Biochemist: The site on this Bacillota flavin reductase like domain-containing protein mixes greasy side chains, charges of both signs and exposed backbone. How does a minibinder satisfy them all?

The target is: MAFKEIEIKDLNMNPFTLIGNEWLLITAGNENKFNTMTASWGSLGVFWGKNSATIYVRQSRYTKEFIDSNDTFTLSFFSEDYKKALGICGSLSGRDVNKVEKANLTPVFDEISPYFKEAKMTMICKKMYHTDIELANFDEPKFNETMYPDKDYHTIYIAEILKVLVKE

The starting binder is: SEEEVFMRVMEILAKYGHPEGMTPRQMVRAMLREMGPQEVAQVLEQFMKAMEEILPDSMMAELEELLRQVREQAAQQ

Predicted starting complex, target first:
């Protein structure tokens, strides 16, 4: 199946369902070495006058090494048929196993960052800013207790969406 | 089915940012926040069977001990 580039203004989707219920893969690296992780948190919007995506990555995640060492990453969205593949990518570390093979996903390298043939939509993103979640900044202390009992805080990445690919 | 149990656990743990990098204790604590100990015992046992060939033996042993503890907690309910 071929992918076609669309203008972001032509997107017709609900980000709360797309991200929170359907989830996505965050992928970074290149054809020599890359890694991916499943995410159910994020946002799509406009920041600094740019169409942007916000992602959250725990400091312990293997994929963070690839996000930090590359200027770009991809966000890939899938139909419900691939929910098990997303579960696998979210349950295993790429340090220990080849997630992509276990999930039966086909990596594609015809863009600046890897993505997947099976995705229904992929966003090519370029980092603009990042910051760590810090203990001193919790306006609601219960989220530190609930989400970070081991102090494995997320890094927040804000990235410009350069290109949106949809499966024809 | 094994797939249904696997996905049920993954959906629960998604509320905590997915389980990659979680210790077995962290995973069981997250499950106990979302369901009672009787249900955790059932779901955890099925999840362990589904993941038996994937997880390291040391992690499986730790999950077995946690399952025993959860069953004791369930028996006190």
């Amino acid at each position: 199946m071929a992918f076609k580039e669309i203008e972001i203004k032509d997107l017709n989707m609900n980000p709360f369902t797309l991200i929170g219920n359907e989830w996505l893969l965050i992928t970074a690296g290149n054809e020599n070495k890359f890694n991916t992780m499943t995410a159910s948190w994020g946002s799509l919007g406009v920041f600094w006058g740019k169409n942007s995506a916000t992602i959250y990555v725990r400091q312990s995640r293997y994929t963070k090494e690839f996000i930090d060492s590359n200027d770009t990453f991809t966000l890939s969205f899938f139909s419900e048929d691939y929910k098990k593949a997303l579960g696998i990518c979210g349950s295993l570390s790429g340090r220990d196993v080849n997630k992509v093979e276990k999930a039966n996903l086909t990596p594609v390298f015809d863009e600046i960052s890897p993505y997947f043939k099976e995705a229904k939509m992929t966003m090519i993103c370029k980092k603009m800013y990042h910051t760590d979640i810090e203990l001193a900044n919790f306006d609601e202390p219960k989220f530190n207790e609930t989400m970070y009992p081991d102090k494995d805080y997320h890094t927040i990445y804000i990235a410009e969406i350069l290109k949106v690919l949809v499966k024809e | 089915s094994e797939e249904e149990v696997f996905m049920r656990v993954m959906e629960i743990l998604a509320k905590y940012g997915h389980p990659e990098g979680m210790t077995p204790r962290q995973m069981v604590r997250a499950m106990l926040r979302e369901m009672g100990p009787q249900e955790v015992a059932q779901v955890l046992e099925q999840f362990m069977k589904a993941m038996e060939e994937i997880l390291p033996d040391s992690m499986m042993a730790e999950l077995e001990e946690l399952l025993r503890q959860v069953r004791e907690q369930a028996a006190q309910q």

Structural biologist: Its first helix lies against the target's Trp23 and the helix bearing Gly87, and the following loop meets the target's Arg61 and Gly90. These structures, and every effect on binding, are computed rather than measured.

Biochemist: After the binder replacements Glu11 to Phe, Lys15 to Met, Glu20 to Tyr and Gln26 to Asn, does binding go down?

Structural biologist: Yes, it is predicted to. Phe11 adds contact with the target's Lys83, but neutral Tyr20 gives up the salt bridge to the target's Lys99, and shorter Asn26 keeps only its hydrogen bond to the target's Asp150. No single replacement can be blamed.

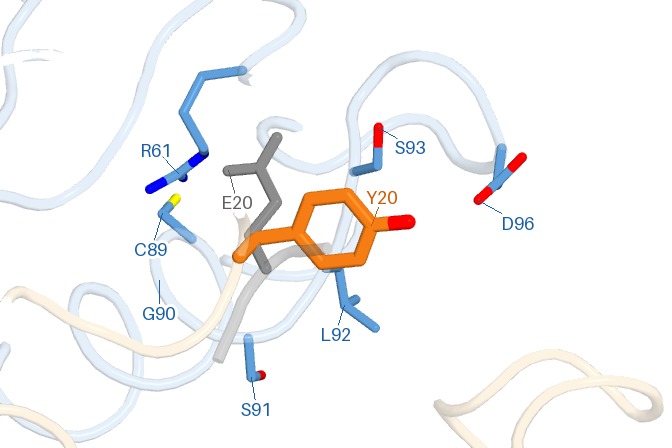
Glu20 to Tyr near the target's Arg61, Gly90 and Leu92, with the old side chain gray, the new orange and target residues blue. These views use one predicted model apiece and draw its polar contacts as dashes; only those that persist from model to model count as bonds in the text.

Biochemist: Would Glu3 to Ser, Lys15 to Tyr, Gly17 to Thr and Glu20 to Ser tighten or loosen the grip?

Structural biologist: Loosen it greatly, by prediction. Originally Glu3 touches the target's Lys84, while Gly17 and Glu20 hydrogen-bond through their backbones to its Arg61. The variant has no reliable placement, so contacts cannot explain the drop.

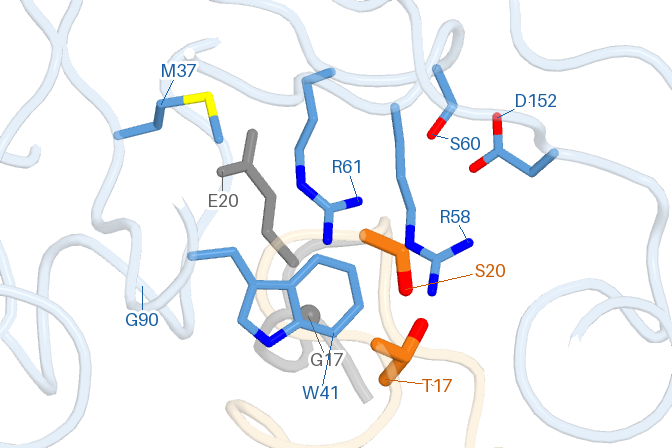
Glu20 to Ser and Gly17 to Thr, laid onto the earlier pose, near the target's Arg58, Arg61 and Gly90.

Biochemist: Do Tyr16 to Asp and Glu20 to Asp improve or worsen binding?

Structural biologist: They worsen predicted binding. Position 16, on the first helix, loses its backbone hydrogen bond to the target's Arg58. Asp20 keeps the salt bridge but shifts from the target's Gly90 and Leu92 toward its Met37 and Thr63.

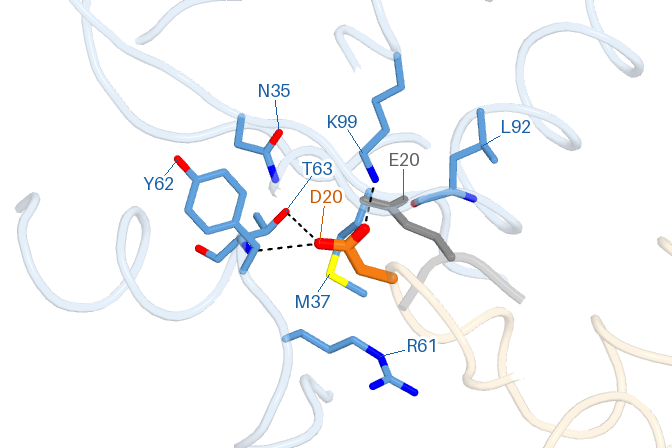
Glu20 to Asp, with the old binder laid onto the new pose, near the target's Met37, Thr63 and Lys99.

Biochemist: With Tyr16 to Ser alone, does binding fall?

Structural biologist: Yes, the computed binding falls. The backbone bond to the target's Arg58 survives, but the binder's loop loses packing against the target's Gly90, Leu92 and Ser93. Perhaps the tyrosine ring helps position that loop.

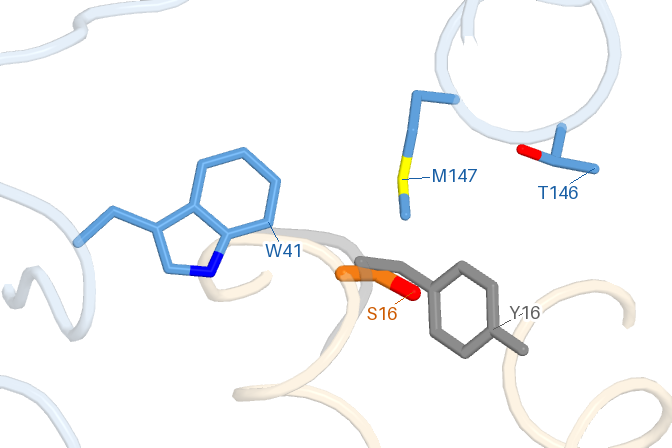
Tyr16 to Ser near the target's Trp41, Thr146 and Met147.

Biochemist: Would His18 to Leu, Glu20 to Asp, Arg33 to Met and Arg68 to Ala tighten or loosen the hold?

Structural biologist: Neither, the predictions suggest, so the starting binder remains the working design. His18 nestles among the target's Trp23, Thr38 and Gly90 and hydrogen-bonds to its Ser40; Leu18 instead leans on its Arg58. Asp20 again bonds to the target's Thr63, Met33 rests on its Thr146, and position 68 makes no lasting contact. Gains and losses may cancel.

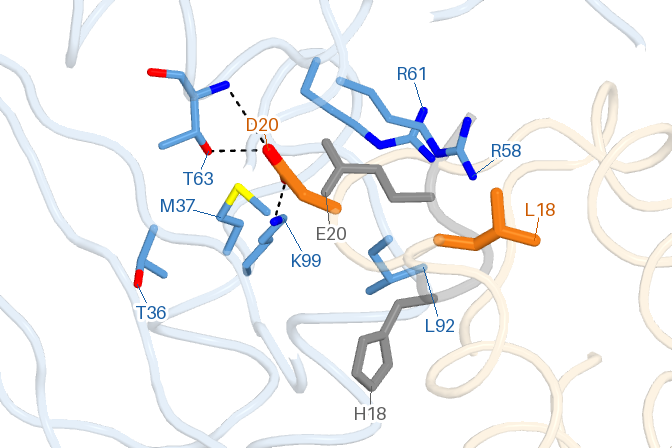
Glu20 to Asp and His18 to Leu near the target's Arg58, Arg61 and Thr63.

Biochemist: Are Phe6 to Tyr, Tyr16 to Arg, His18 to Tyr and Gln26 to Phe better or worse for binding?

Structural biologist: Worse, as modelled. Phe6 originally covers the target's Gly87, Ile88 and Ser91, and Gln26 hydrogen-bonds to its Asp150. This variant cannot be placed with confidence, leaving the cause open.

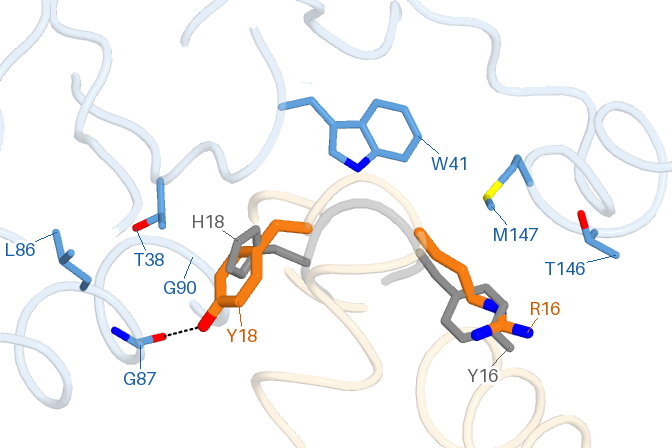
His18 to Tyr and Tyr16 to Arg near the target's Thr38, Trp41 and Met147.

Biochemist: Does binding drop after Glu20 to His?

Structural biologist: Yes, a drop is predicted. His20 retains the backbone bonds to the target's Arg61 and Gly90 but loses the salt bridge to its Lys99. Negative charge probably suits this spot.

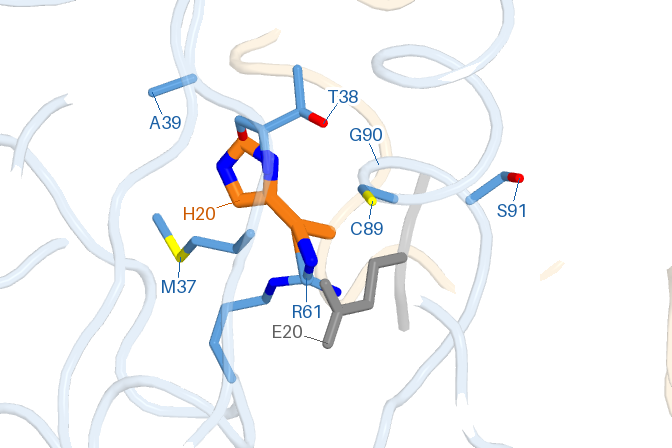
Glu20 to His near the target's Met37, Arg61 and Gly90.

Biochemist: Would Met7 to Gln firm up or weaken the grip?

Structural biologist: It is expected to weaken it. Met7, on the first helix, fits among the target's Trp23, Lys83, Lys84 and Gly87, whereas Gln7 makes no persistent contact. The indole ring and lysine carbon chains likely prefer a nonpolar neighbour.

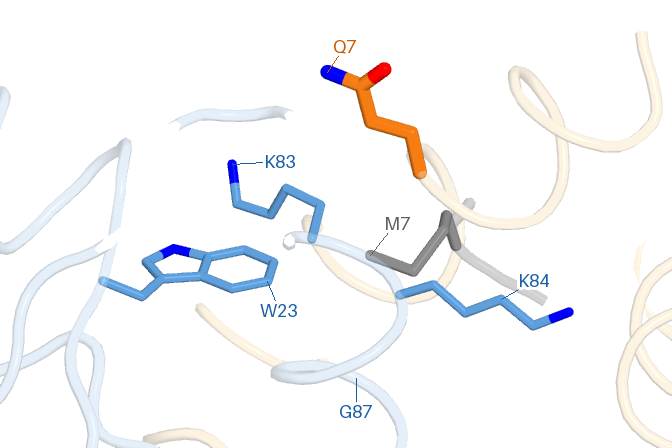
Met7 to Gln near the target's Trp23, Lys83, Lys84 and Gly87.

Biochemist: Does Glu11 to Tyr help or hurt binding?

Structural biologist: Neither; it looks neutral in the prediction and is not kept. Both side chains touch the target's Trp23, and the ring's extra contact with its Lys83 brings no evident benefit.

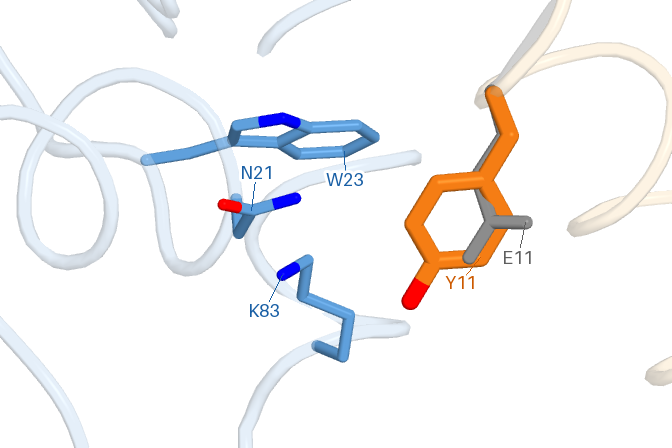
Glu11 to Tyr near the target's Trp23 and Lys83.

Biochemist: After His18 to Tyr, Glu20 to Asp, Gln26 to Glu and Phe47 to Tyr, does binding decline?

Structural biologist: No, predicted binding rises, and this becomes the working design. Tyr18 leaves histidine's niche for the target's Arg58, and Asp20 bonds to its Thr63 and Lys99. Glu26 trades a hydrogen bond to the target's Asp150 for a salt bridge to its Arg61, despite sitting near its acidic Asp150 and Asp152. On the third helix, Tyr47 hydrogen-bonds to the target's Ser91, where phenylalanine had no stable contact. Credit belongs to the combination, since Tyr18 and Asp20 also appear in poorer variants.

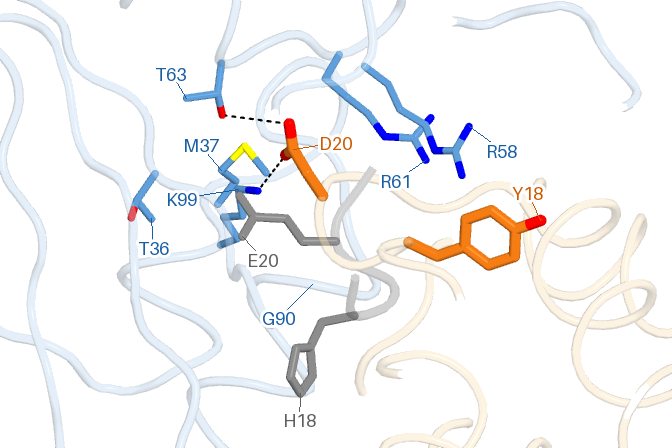
Glu20 to Asp and His18 to Tyr, with the old binder laid onto the new pose, near the target's Arg58, Thr63 and Lys99.

Biochemist: Would Pro56 to Arg tighten or loosen the grip?

Structural biologist: Loosen it, the predictions say, so proline stays. From its loop, Pro56 rests against the target's Val97, while Arg56 finds no regular partner. A compact nonpolar ring seems to suit valine better than a long, charged chain.

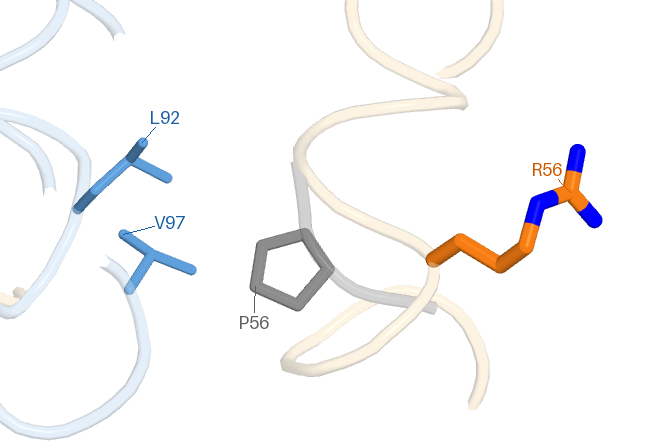
Pro56 to Arg near the target's Leu92 and Val97.

Biochemist: Does Pro19 to Met improve or worsen binding?

Structural biologist: It improves computed binding and joins the working design. Pro19 touches the target's Gly90; Met19 lies against its Trp23 and Thr38 and forms a backbone-to-backbone hydrogen bond with Thr38. Methionine supplies an amide hydrogen that proline lacks, and plausibly fills space His18 vacated.

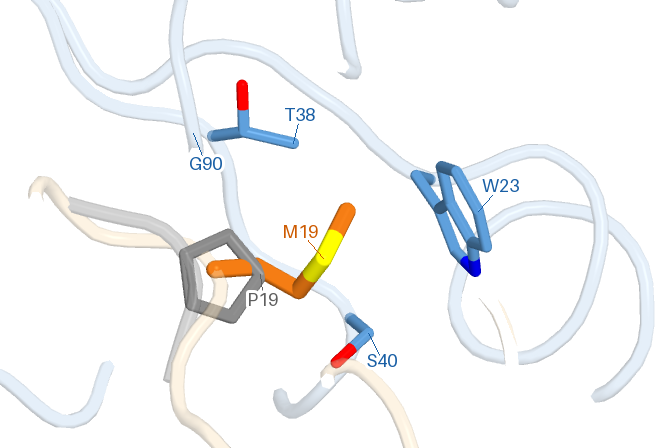
Pro19 to Met near the target's Trp23, Thr38 and Gly90.

Biochemist: With Arg29 to Tyr and Ala50 to Phe, does binding go down?

Structural biologist: No, it is predicted to go up, and both carry forward. On the second helix, Tyr29 gives up arginine's salt bridge to the target's Asp150, stays against its Pro149, and hydrogen-bonds to the backbone of its Glu145 and Thr146. Phe50 reaches the target's Lys84, which alanine does not. Either or both may be responsible.

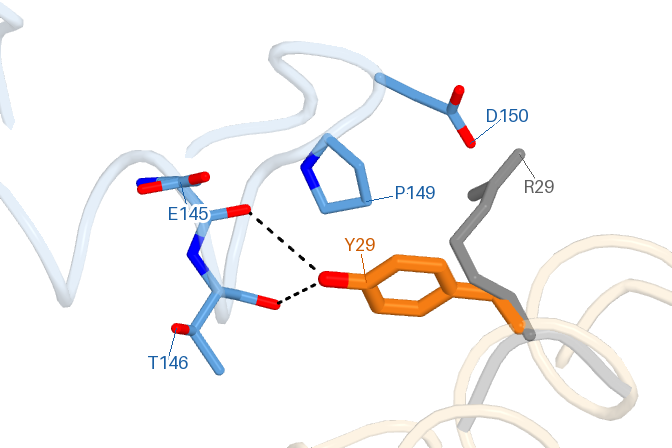
Arg29 to Tyr near the target's Glu145, Thr146, Pro149 and Asp150.

Biochemist: Would Phe6 to Val and Tyr29 to Met strengthen or slacken the hold?

Structural biologist: Slacken it, as modelled, so neither is kept. Smaller Val6 loses the ring's contacts with the target's Lys84, Gly87 and Ile88. Met29 still touches the target's Pro149 but has no hydroxyl to offer the nearby backbone. Either loss could matter.

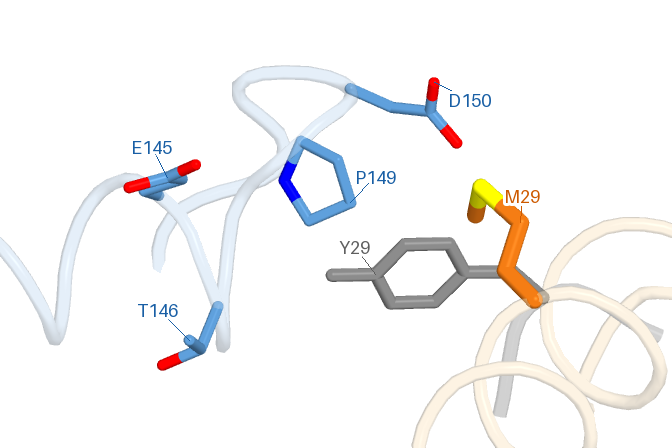
Tyr29 to Met near the target's Glu145, Thr146 and Pro149.

Biochemist: Is Met22 to Val better or worse for binding?

Structural biologist: Better, by prediction, and it is kept. Both residues touch the target's Ser91, but Val22 adds a backbone-to-backbone hydrogen bond with its Gly90, as does the binder's Asp20. Branched valine may hold the loop in a suitable shape.

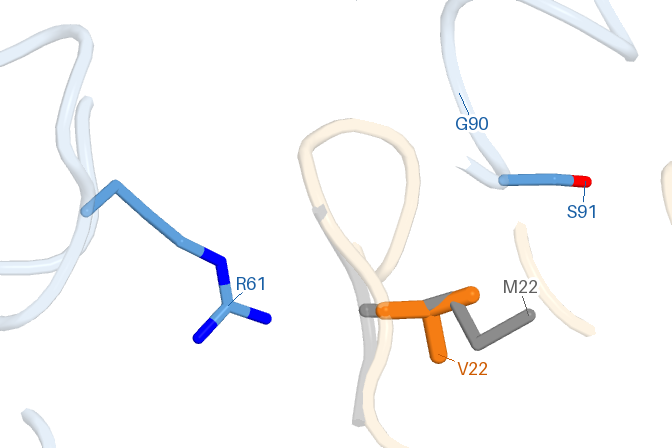
Met22 to Val near the target's Arg61, Gly90 and Ser91.

Biochemist: Which design is best overall?

Structural biologist: That one, with a confidently modelled interface and far better predicted binding than the start.

Its sequence is: SEEEVFMRVMEILAKYGYMDGVTPREMVYAMLREMGPQEVAQVLEQYMKFMEEILPDSMMAELEELLRQVREQAAQQ

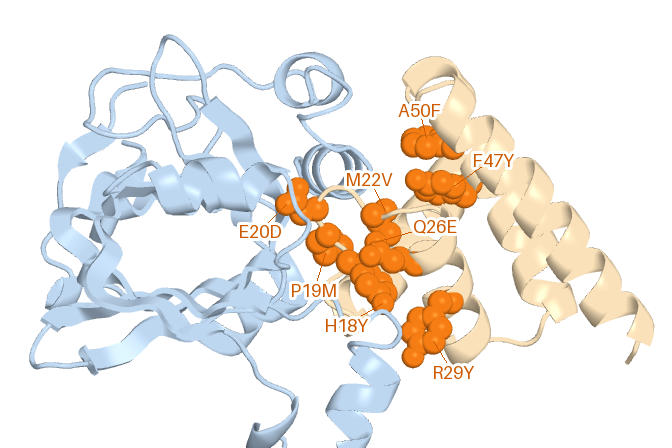
The whole final complex, target pale blue and binder pale orange, with side chains that differ from the start as orange spheres.

Biochemist: So what does this target want from a binder?

Structural biologist: The predictions favor nonpolar side chains, Met7 and Met19, against the target's Trp23, and Pro56 by its Val97. They favor a loop that pairs with the target's backbone at Thr38 and Gly90, with Val22, an acid at position 20 facing the target's Lys99, and Tyr16 just before it. Less certainly, since these were only tested in combinations, they favor Phe6 and Phe50 by the target's Lys84, Tyr18 and Glu26 by its arginines, and the hydroxyls of Tyr29 and Tyr47 as hydrogen-bond partners. They argue against a polar residue at binder position 7, a small one at 16, losing the negative charge at 20, or arginine at 56.